Q: The target is an EAL domain-containing protein from Pseudomonadaceae, possibly just one domain of it: MSQGLAGYRVELRRLNLNEILVAVYHAHQSIKLTQRILTNEQASNPFLLNTVVAAMRVEADAVGLFIEIPIAQDCLTA

The starting binder is a nanobody: QVQLQESGGGLVQAGDSLRLSCAASGRTFSIYVMGWFRQAPGKEREFVAASGRSTYYADSVKGRFTISRNNAKNTVYLQMNSLKPEDTAVYYCVADSAVSTDGIDRGDVIDYWGQGTQVTVSS

Predicted complex (target, then binder):
């Protein structure tokens, strides 16, 4: 998991016996960029996990770019 | 950090309409999924509606409730029409900064919660 999300802060939290929350944060800010709820099967199967991690990486990259332009955010939120 | 402040709750009669508002603070409002949960006495918190890339509603409120946003005011609204006594609950504004809507209907993964506003619908 950490290899596919290098450059982000990744947090894992067990929600119940069968589900794990994977939350991906900006490396330096307290901003959650994306998340997934995985079953134990998804978390333990490398092929399923790699697919999820790739999708989360794309999402995190997209949101991270949006955050890097804070002046544009202020102007565009009108 | 996001701070959420609900308003608009109150006591109404069955069949009435009510509009809840939630003002959010923070520079990143436009990237948040915003929504509403409610908790009736003696019950678990239940998902009501969310507004992100799309809108999502619990089956129990579809066709009666409408969620909307005003990004210029950093505000999300819940228009509640045709209210029923079973809609009586504390309504919580919620926010999550995830791009994906995975877990938006799960109270145990929501990052930010308002203090709640009471809605009481008398028969």

Where is the site?

A: It centers on target strand residues, including Arg13, Leu15, Glu19, Leu21, Tyr25, Thr34, Gln35 and Ile37, and a loop of Ser30, Ile31 and Lys32. Numbering is sequential along each chain, with no antibody scheme. All structures here are modeled, so every binding effect is a prediction, not a measurement. The starting nanobody, our first working design, cannot be placed reliably on the target.

Q: Do A98H, S100K, D102Q and V109S together improve recognition of the target?

A: No, predicted recognition worsens. These CDR3 replacements make the loop more polar and more positive, but neither version settles into a dependable pose, so contacts cannot explain the decline. The start remains the working design.

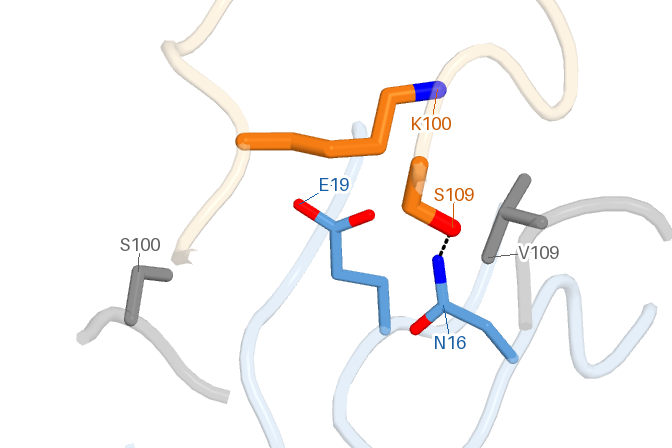
V109S and S100K near target Asn16 and Glu19, with the old binder laid onto the new pose; old side chains are gray, new ones orange and target residues blue. In every panel, a dashed line is a polar contact in that particular model; the description keeps to bonds found in a majority of the models.

Q: Does binding survive D108Y intact?

A: No, it is predicted to weaken. An aromatic ring replaces a small acid in CDR3, and the placement stays too uncertain to say why that hurts. Asp108 stays.

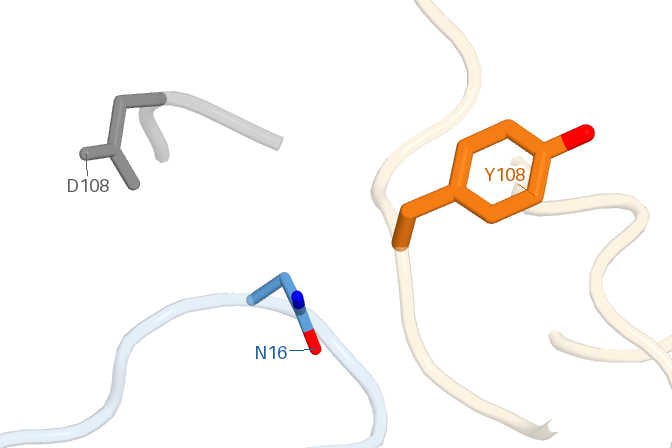
D108Y near target Asn16, with the old binder laid onto the new pose.

Q: Tell me whether the D96F, S97A mutant gains or loses affinity.

A: It loses predicted affinity. Two polar side chains early in CDR3 give up their ability to hydrogen bond, but there is still no trustworthy interface to interpret. Both replacements are dropped.

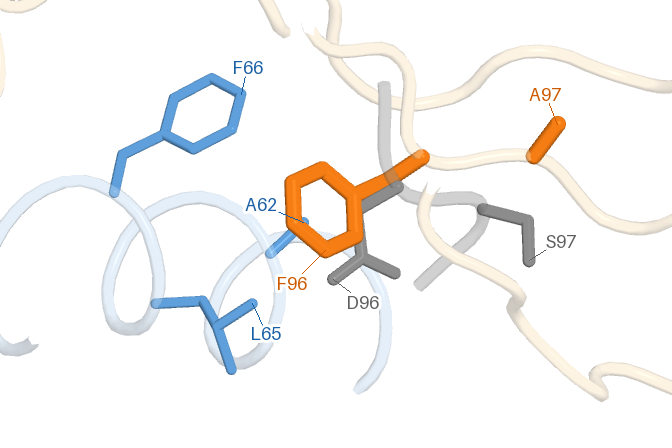
D96F and S97A near target Ala62, Leu65 and Phe66, with the old binder laid onto the new pose.

Q: Does D108K confer improved recognition?

A: No, modeled recognition worsens. Reversing this CDR3 charge leaves the pose unresolved. Both lysine and tyrosine fall short of aspartate here, perhaps because they lack its negative charge. The working design is still the start.

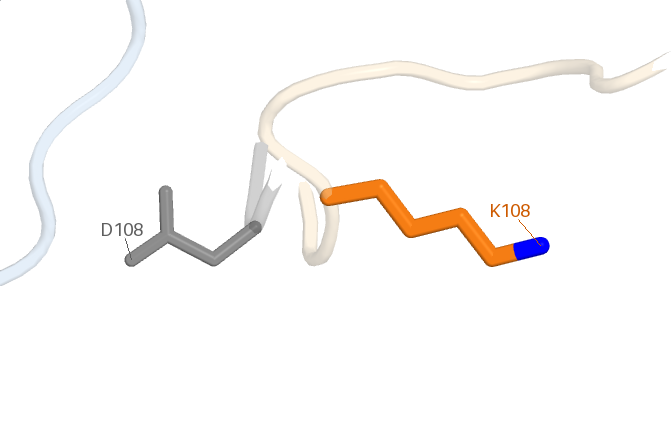
D108K, with the old binder laid onto the new pose and no target residue close enough to draw.

Q: Does binding survive R27K, V99I, G103L and D105T intact?

A: Yes, and it is predicted to improve. A definite pose emerges. In CDR3, Leu103 rests against target Gln35 and Ile37, offering a hydrophobic side chain where glycine had none. Ile99 grazes target Glu59, Thr105 makes no lasting contact, and Lys27 in CDR1 brushes target Gln29. Leu103 is a plausible contributor, but the four effects cannot be separated. This becomes the working design.

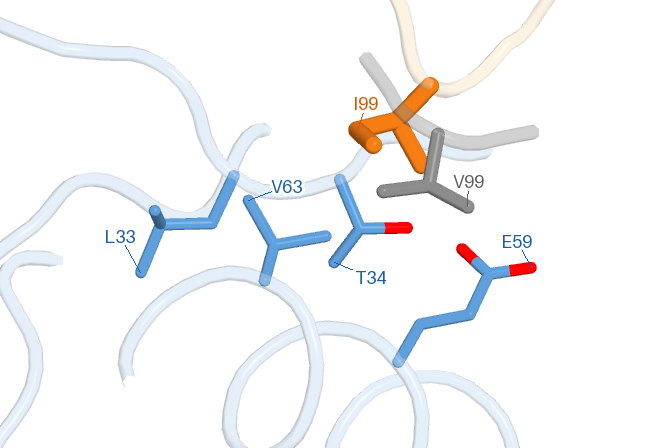
V99I with target Leu33, Thr34, Glu59 and Val63.

Q: Tell me whether the I110Y mutant gains or loses affinity.

A: It gains a great deal of predicted affinity. Neither isoleucine nor tyrosine at this CDR3 position stays in contact with the target. Instead, binder Asp96 now lies against target Lys32 and hydrogen bonds to Gln35, while binder Ser97 meets target Ile31. The ring may act indirectly, supporting a loop shape that presents those residues. Tyr110 joins the working design.

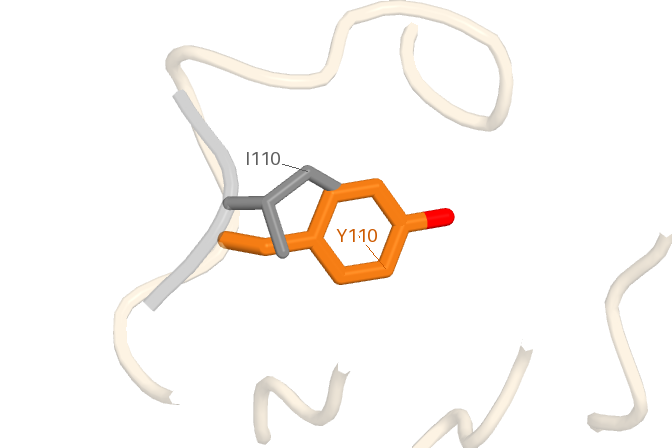
I110Y, with no target residue close enough to draw.

Q: Do Y32R, A98G, L103A and V109L together improve recognition?

A: No, predicted recognition worsens sharply, and the pose moves. In CDR1, Tyr32 only skimmed the target loop, whereas Arg32 forms a salt bridge with target Glu59 and a hydrogen bond to the Leu33 backbone. In CDR3, Gly98 makes backbone bonds but loses alanine's packing against target Lys32 and Thr34, and Ala103 hardly reaches Gln35 and Ile37. Leu109 trades target Ile37 for Leu21 and loses valine's backbone bond to Gln35.

The contacts just gained by binder Asp96 and Ser97 vanish too. The new interactions apparently cannot repay the lost CDR3 fit, and the mutant is discarded.

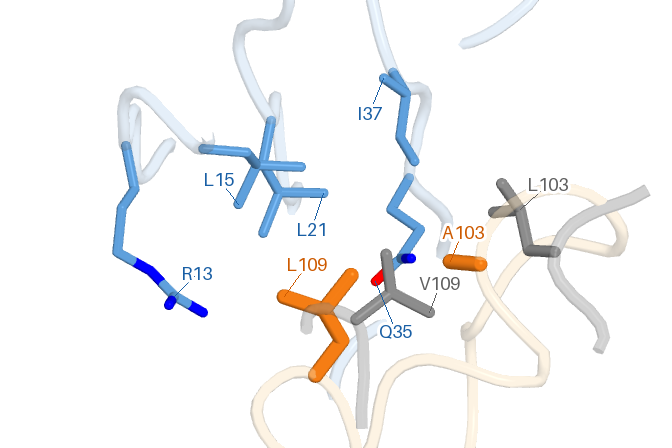
V109L and L103A with target Arg13, Leu15, Leu21, Gln35 and Ile37.

Q: Does binding survive F29W and D108E intact?

A: Yes, and the prediction improves. In CDR1, Phe29 touched target Ile31, but Trp29 has no persistent target contact. Glu108 keeps aspartate's backbone hydrogen bond to target Arg13 and its packing against Leu15. Elsewhere, binder Lys27 gains a hydrogen bond to the backbone of target Ser30, and binder Val109 adds packing against Gln35. The benefit may come from these small adjustments, though neither replacement can be credited alone. Both enter the working design.

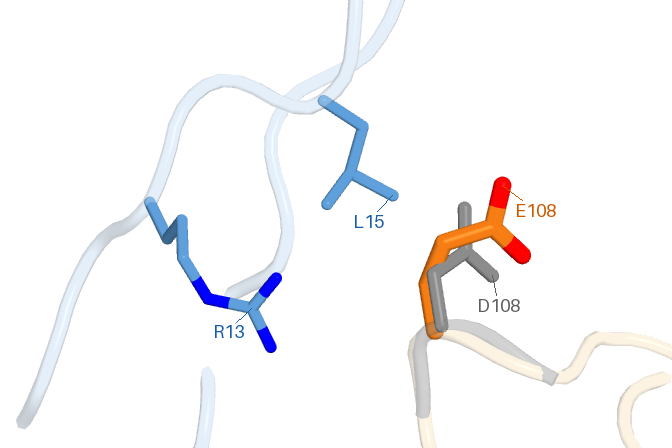
D108E with target Arg13 and Leu15.

Q: Tell me whether the V109Y mutant gains or loses affinity.

A: It loses predicted affinity heavily. Val109 in CDR3 makes backbone hydrogen bonds to target Lys32 and Gln35 while nestling against Gln35 and Ile37. With tyrosine, the binder can no longer be placed reliably. The position seems to need valine's particular shape, since mutants carrying serine or leucine also fared worse, albeit with other changes. Valine stays.

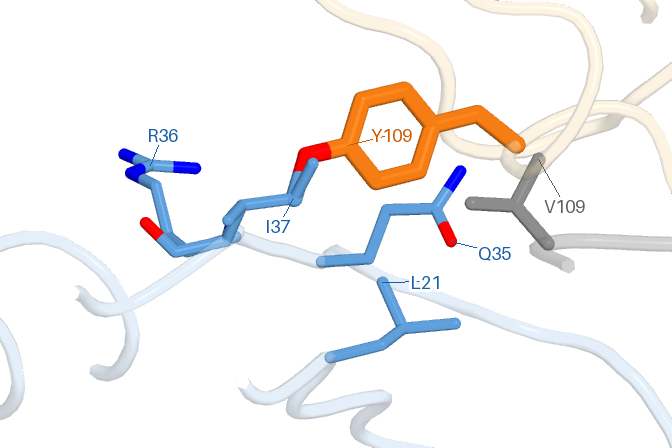
V109Y with target Leu21, Gln35, Arg36 and Ile37.

Q: Do I31V, S97G, A98D and L103F together improve recognition?

A: No, computed recognition is much worse. In CDR1, the shorter Val31 loses the contact that binder Ile31 made with the target's own Ile31. In CDR3, Gly97 lacks the hydroxyl that bonded to the backbone of target Lys32. Asp98 hydrogen bonds to target Gln35 but brings a negative charge near Glu59, which may repel it. Phe103 keeps target Ile37 but exchanges Gln35 for Arg36.

The binder shifts, losing its Lys27 bond to target Ser30 and its Asp111 packing against target Tyr25. With several possible causes, no single replacement takes the blame, and none is kept.

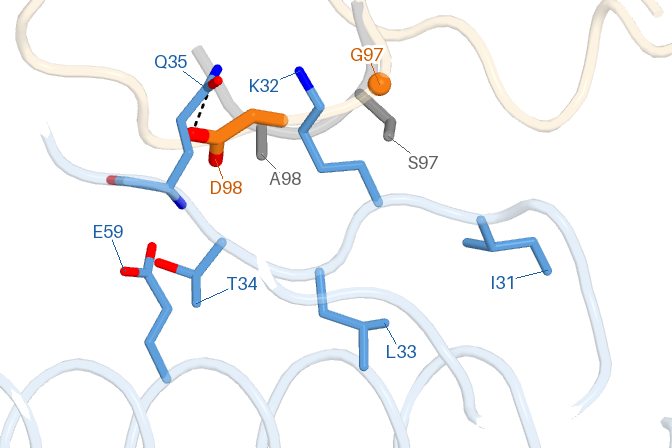
A98D and S97G with target Ile31, Lys32, Leu33, Thr34, Gln35 and Glu59.

Q: Does binding survive D96G, V109Q, D111G and Y112I intact?

A: No, it is predicted to weaken greatly, and no credible pose remains. In the working design, CDR3 residues Asp96 and Asp111 both form salt bridges with target Lys32, and they hydrogen bond to Gln35 and Tyr25 respectively. Glycines can supply none of these side-chain interactions. Val109 is also replaced, as is Tyr112, which only brushed target Ser30. Losing both acids is a likely cause, though not an isolated one. The working design stands.

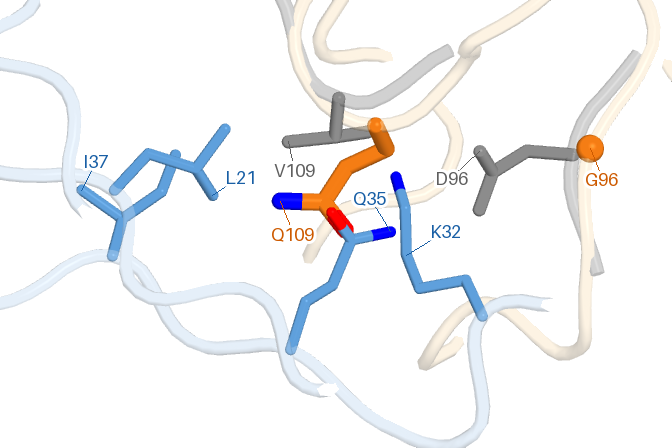
V109Q and D96G with target Leu21, Lys32, Gln35 and Ile37, the mutant laid onto the earlier design's pose.

Q: Tell me whether the A98G, I99T, R106Y, V109I mutant gains or loses affinity.

A: It suffers a large predicted loss, and its placement becomes uncertain. Ile99 was marginal to the interface, but the other three CDR3 residues were closely engaged. Ala98 sat against target Lys32 and Thr34, Arg106 paired with Glu19 and leaned on Ile37, and Val109 fitted against Gln35 and Ile37. Disturbing several supports at once probably undoes the fit. All four replacements are rejected.

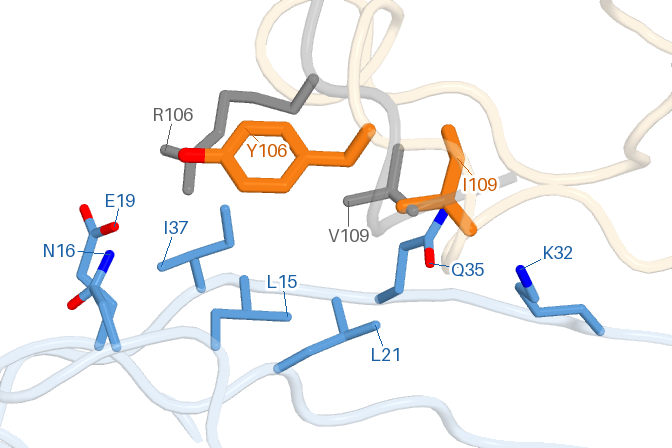
V109I and R106Y with target Leu15, Asn16, Glu19, Leu21, Lys32, Gln35 and Ile37.

Q: Does R106F confer improved recognition?

A: No, predicted recognition worsens greatly. Phenylalanine still touches target Ile37 but cannot reproduce arginine's salt bridge with Glu19. The pose shifts, and binder Val109 comes off Ile37. This single replacement suggests that hydrophobic contact is not enough here, and that the charge pair helps hold CDR3 in position. Arg106 stays.

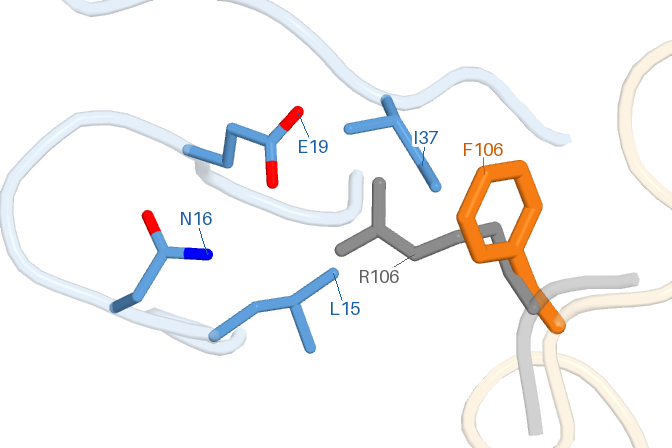
R106F with target Leu15, Asn16, Glu19 and Ile37.

Q: Does binding survive I99V and R106M intact?

A: No, modeled binding weakens. Val99, like isoleucine, makes only glancing contact. Met106 keeps the packing against target Ile37, but the Glu19 salt bridge is again missing. As the binder moves, its Arg53 gains a backbone hydrogen bond with target Ala78, while its Leu103 leaves Gln35 and its Val109 leaves Ile37. The decline is smaller than with phenylalanine, but it too suggests a need for positive charge. Neither replacement is kept.

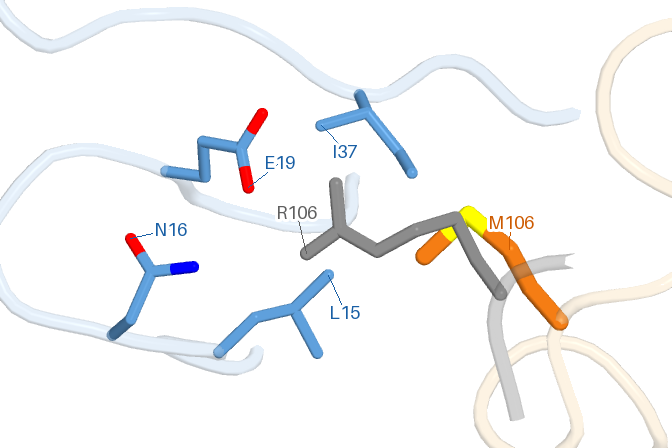
R106M with target Leu15, Asn16, Glu19 and Ile37.

Q: Tell me whether the I31T, E108M mutant gains or loses affinity.

A: It is expected to lose affinity. The smaller, polar Thr31 gives up CDR1's hydrophobic contact with target Ile31. Met108 preserves the backbone bond to target Arg13 and the packing against Leu15, while the pose shifts and binder Val109 trades packing with Gln35 for Leu21. Either the lost CDR1 contact or the missing acid near Arg13 could be responsible. The working design is unchanged.

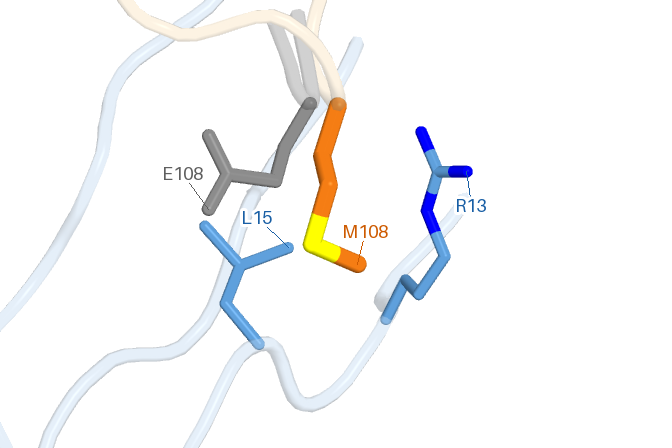
E108M with target Arg13 and Leu15.

Q: Do I31M, D96Q, S97E and A98N together improve recognition?

A: No, predicted recognition falls steeply. Met31 meets target Glu68 instead of Ile31. Gln96 still touches target Lys32, but without aspartate's salt bridge or its bond to Gln35. Glu97 keeps a hydrogen bond to the Lys32 backbone and Asn98 adds one, though it abandons Thr34 and Gln35 for Leu33 and Val63.

In the altered pose, binder Lys27 loses its bond to target Ser30, and binder Val109 loses its Lys32 bond and Ile37 packing. The new contacts seem a poor exchange for that network, and the mutant is set aside.

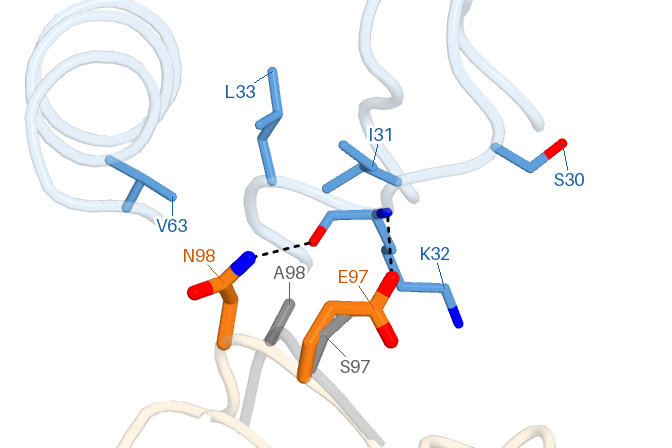
A98N and S97E with target Ser30, Ile31, Lys32, Leu33 and Val63, the old binder laid onto the new pose.

Q: Which design is best overall?

A: The working design, carrying R27K, F29W, V99I, G103L, D105T, D108E and I110Y. It is predicted to bind far better than the start, with a confidently modeled interface.

Its sequence is: QVQLQESGGGLVQAGDSLRLSCAASGKTWSIYVMGWFRQAPGKEREFVAASGRSTYYADSVKGRFTISRNNAKNTVYLQMNSLKPEDTAVYYCVADSAISTDLITRGEVYDYWGQGTQVTVSS

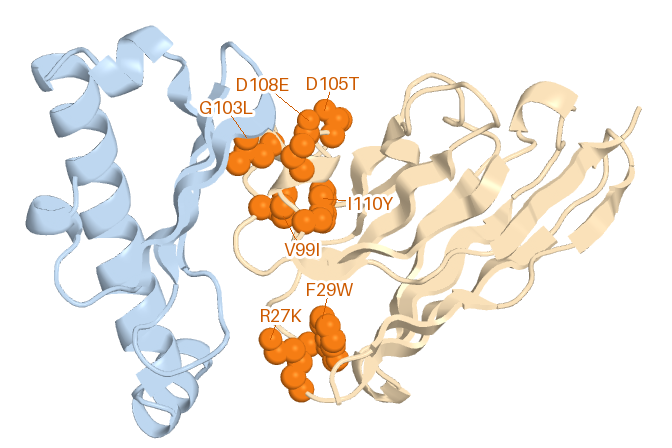
The whole final complex, with the target pale blue, the binder pale orange and side chains that differ from the start as orange spheres.

Q: What does this target want from a binder?

A: The predictions favor a CDR3 that combines matched charges with a close fit along the target's strands. On the binder, that means acids at 96 and 111 for target Lys32, and arginine at 106 for Glu19. It also means compact Ala98 against Lys32 and Thr34, with Leu103 and Val109 against Gln35 and Ile37. Ser97 supplies a hydroxyl for the Lys32 backbone, and Glu108 meets Arg13 and Leu15. In CDR1, Lys27 and Ile31 hold the target loop, while Tyr110 in CDR3 appears to help indirectly.

The clearest things to avoid are tyrosine at binder position 109 and an uncharged hydrophobic residue at 106. Removing the acids, shrinking binder Ile31 or Leu103, and replacing Ala98 also look unfavorable, although that evidence comes only from combined replacements.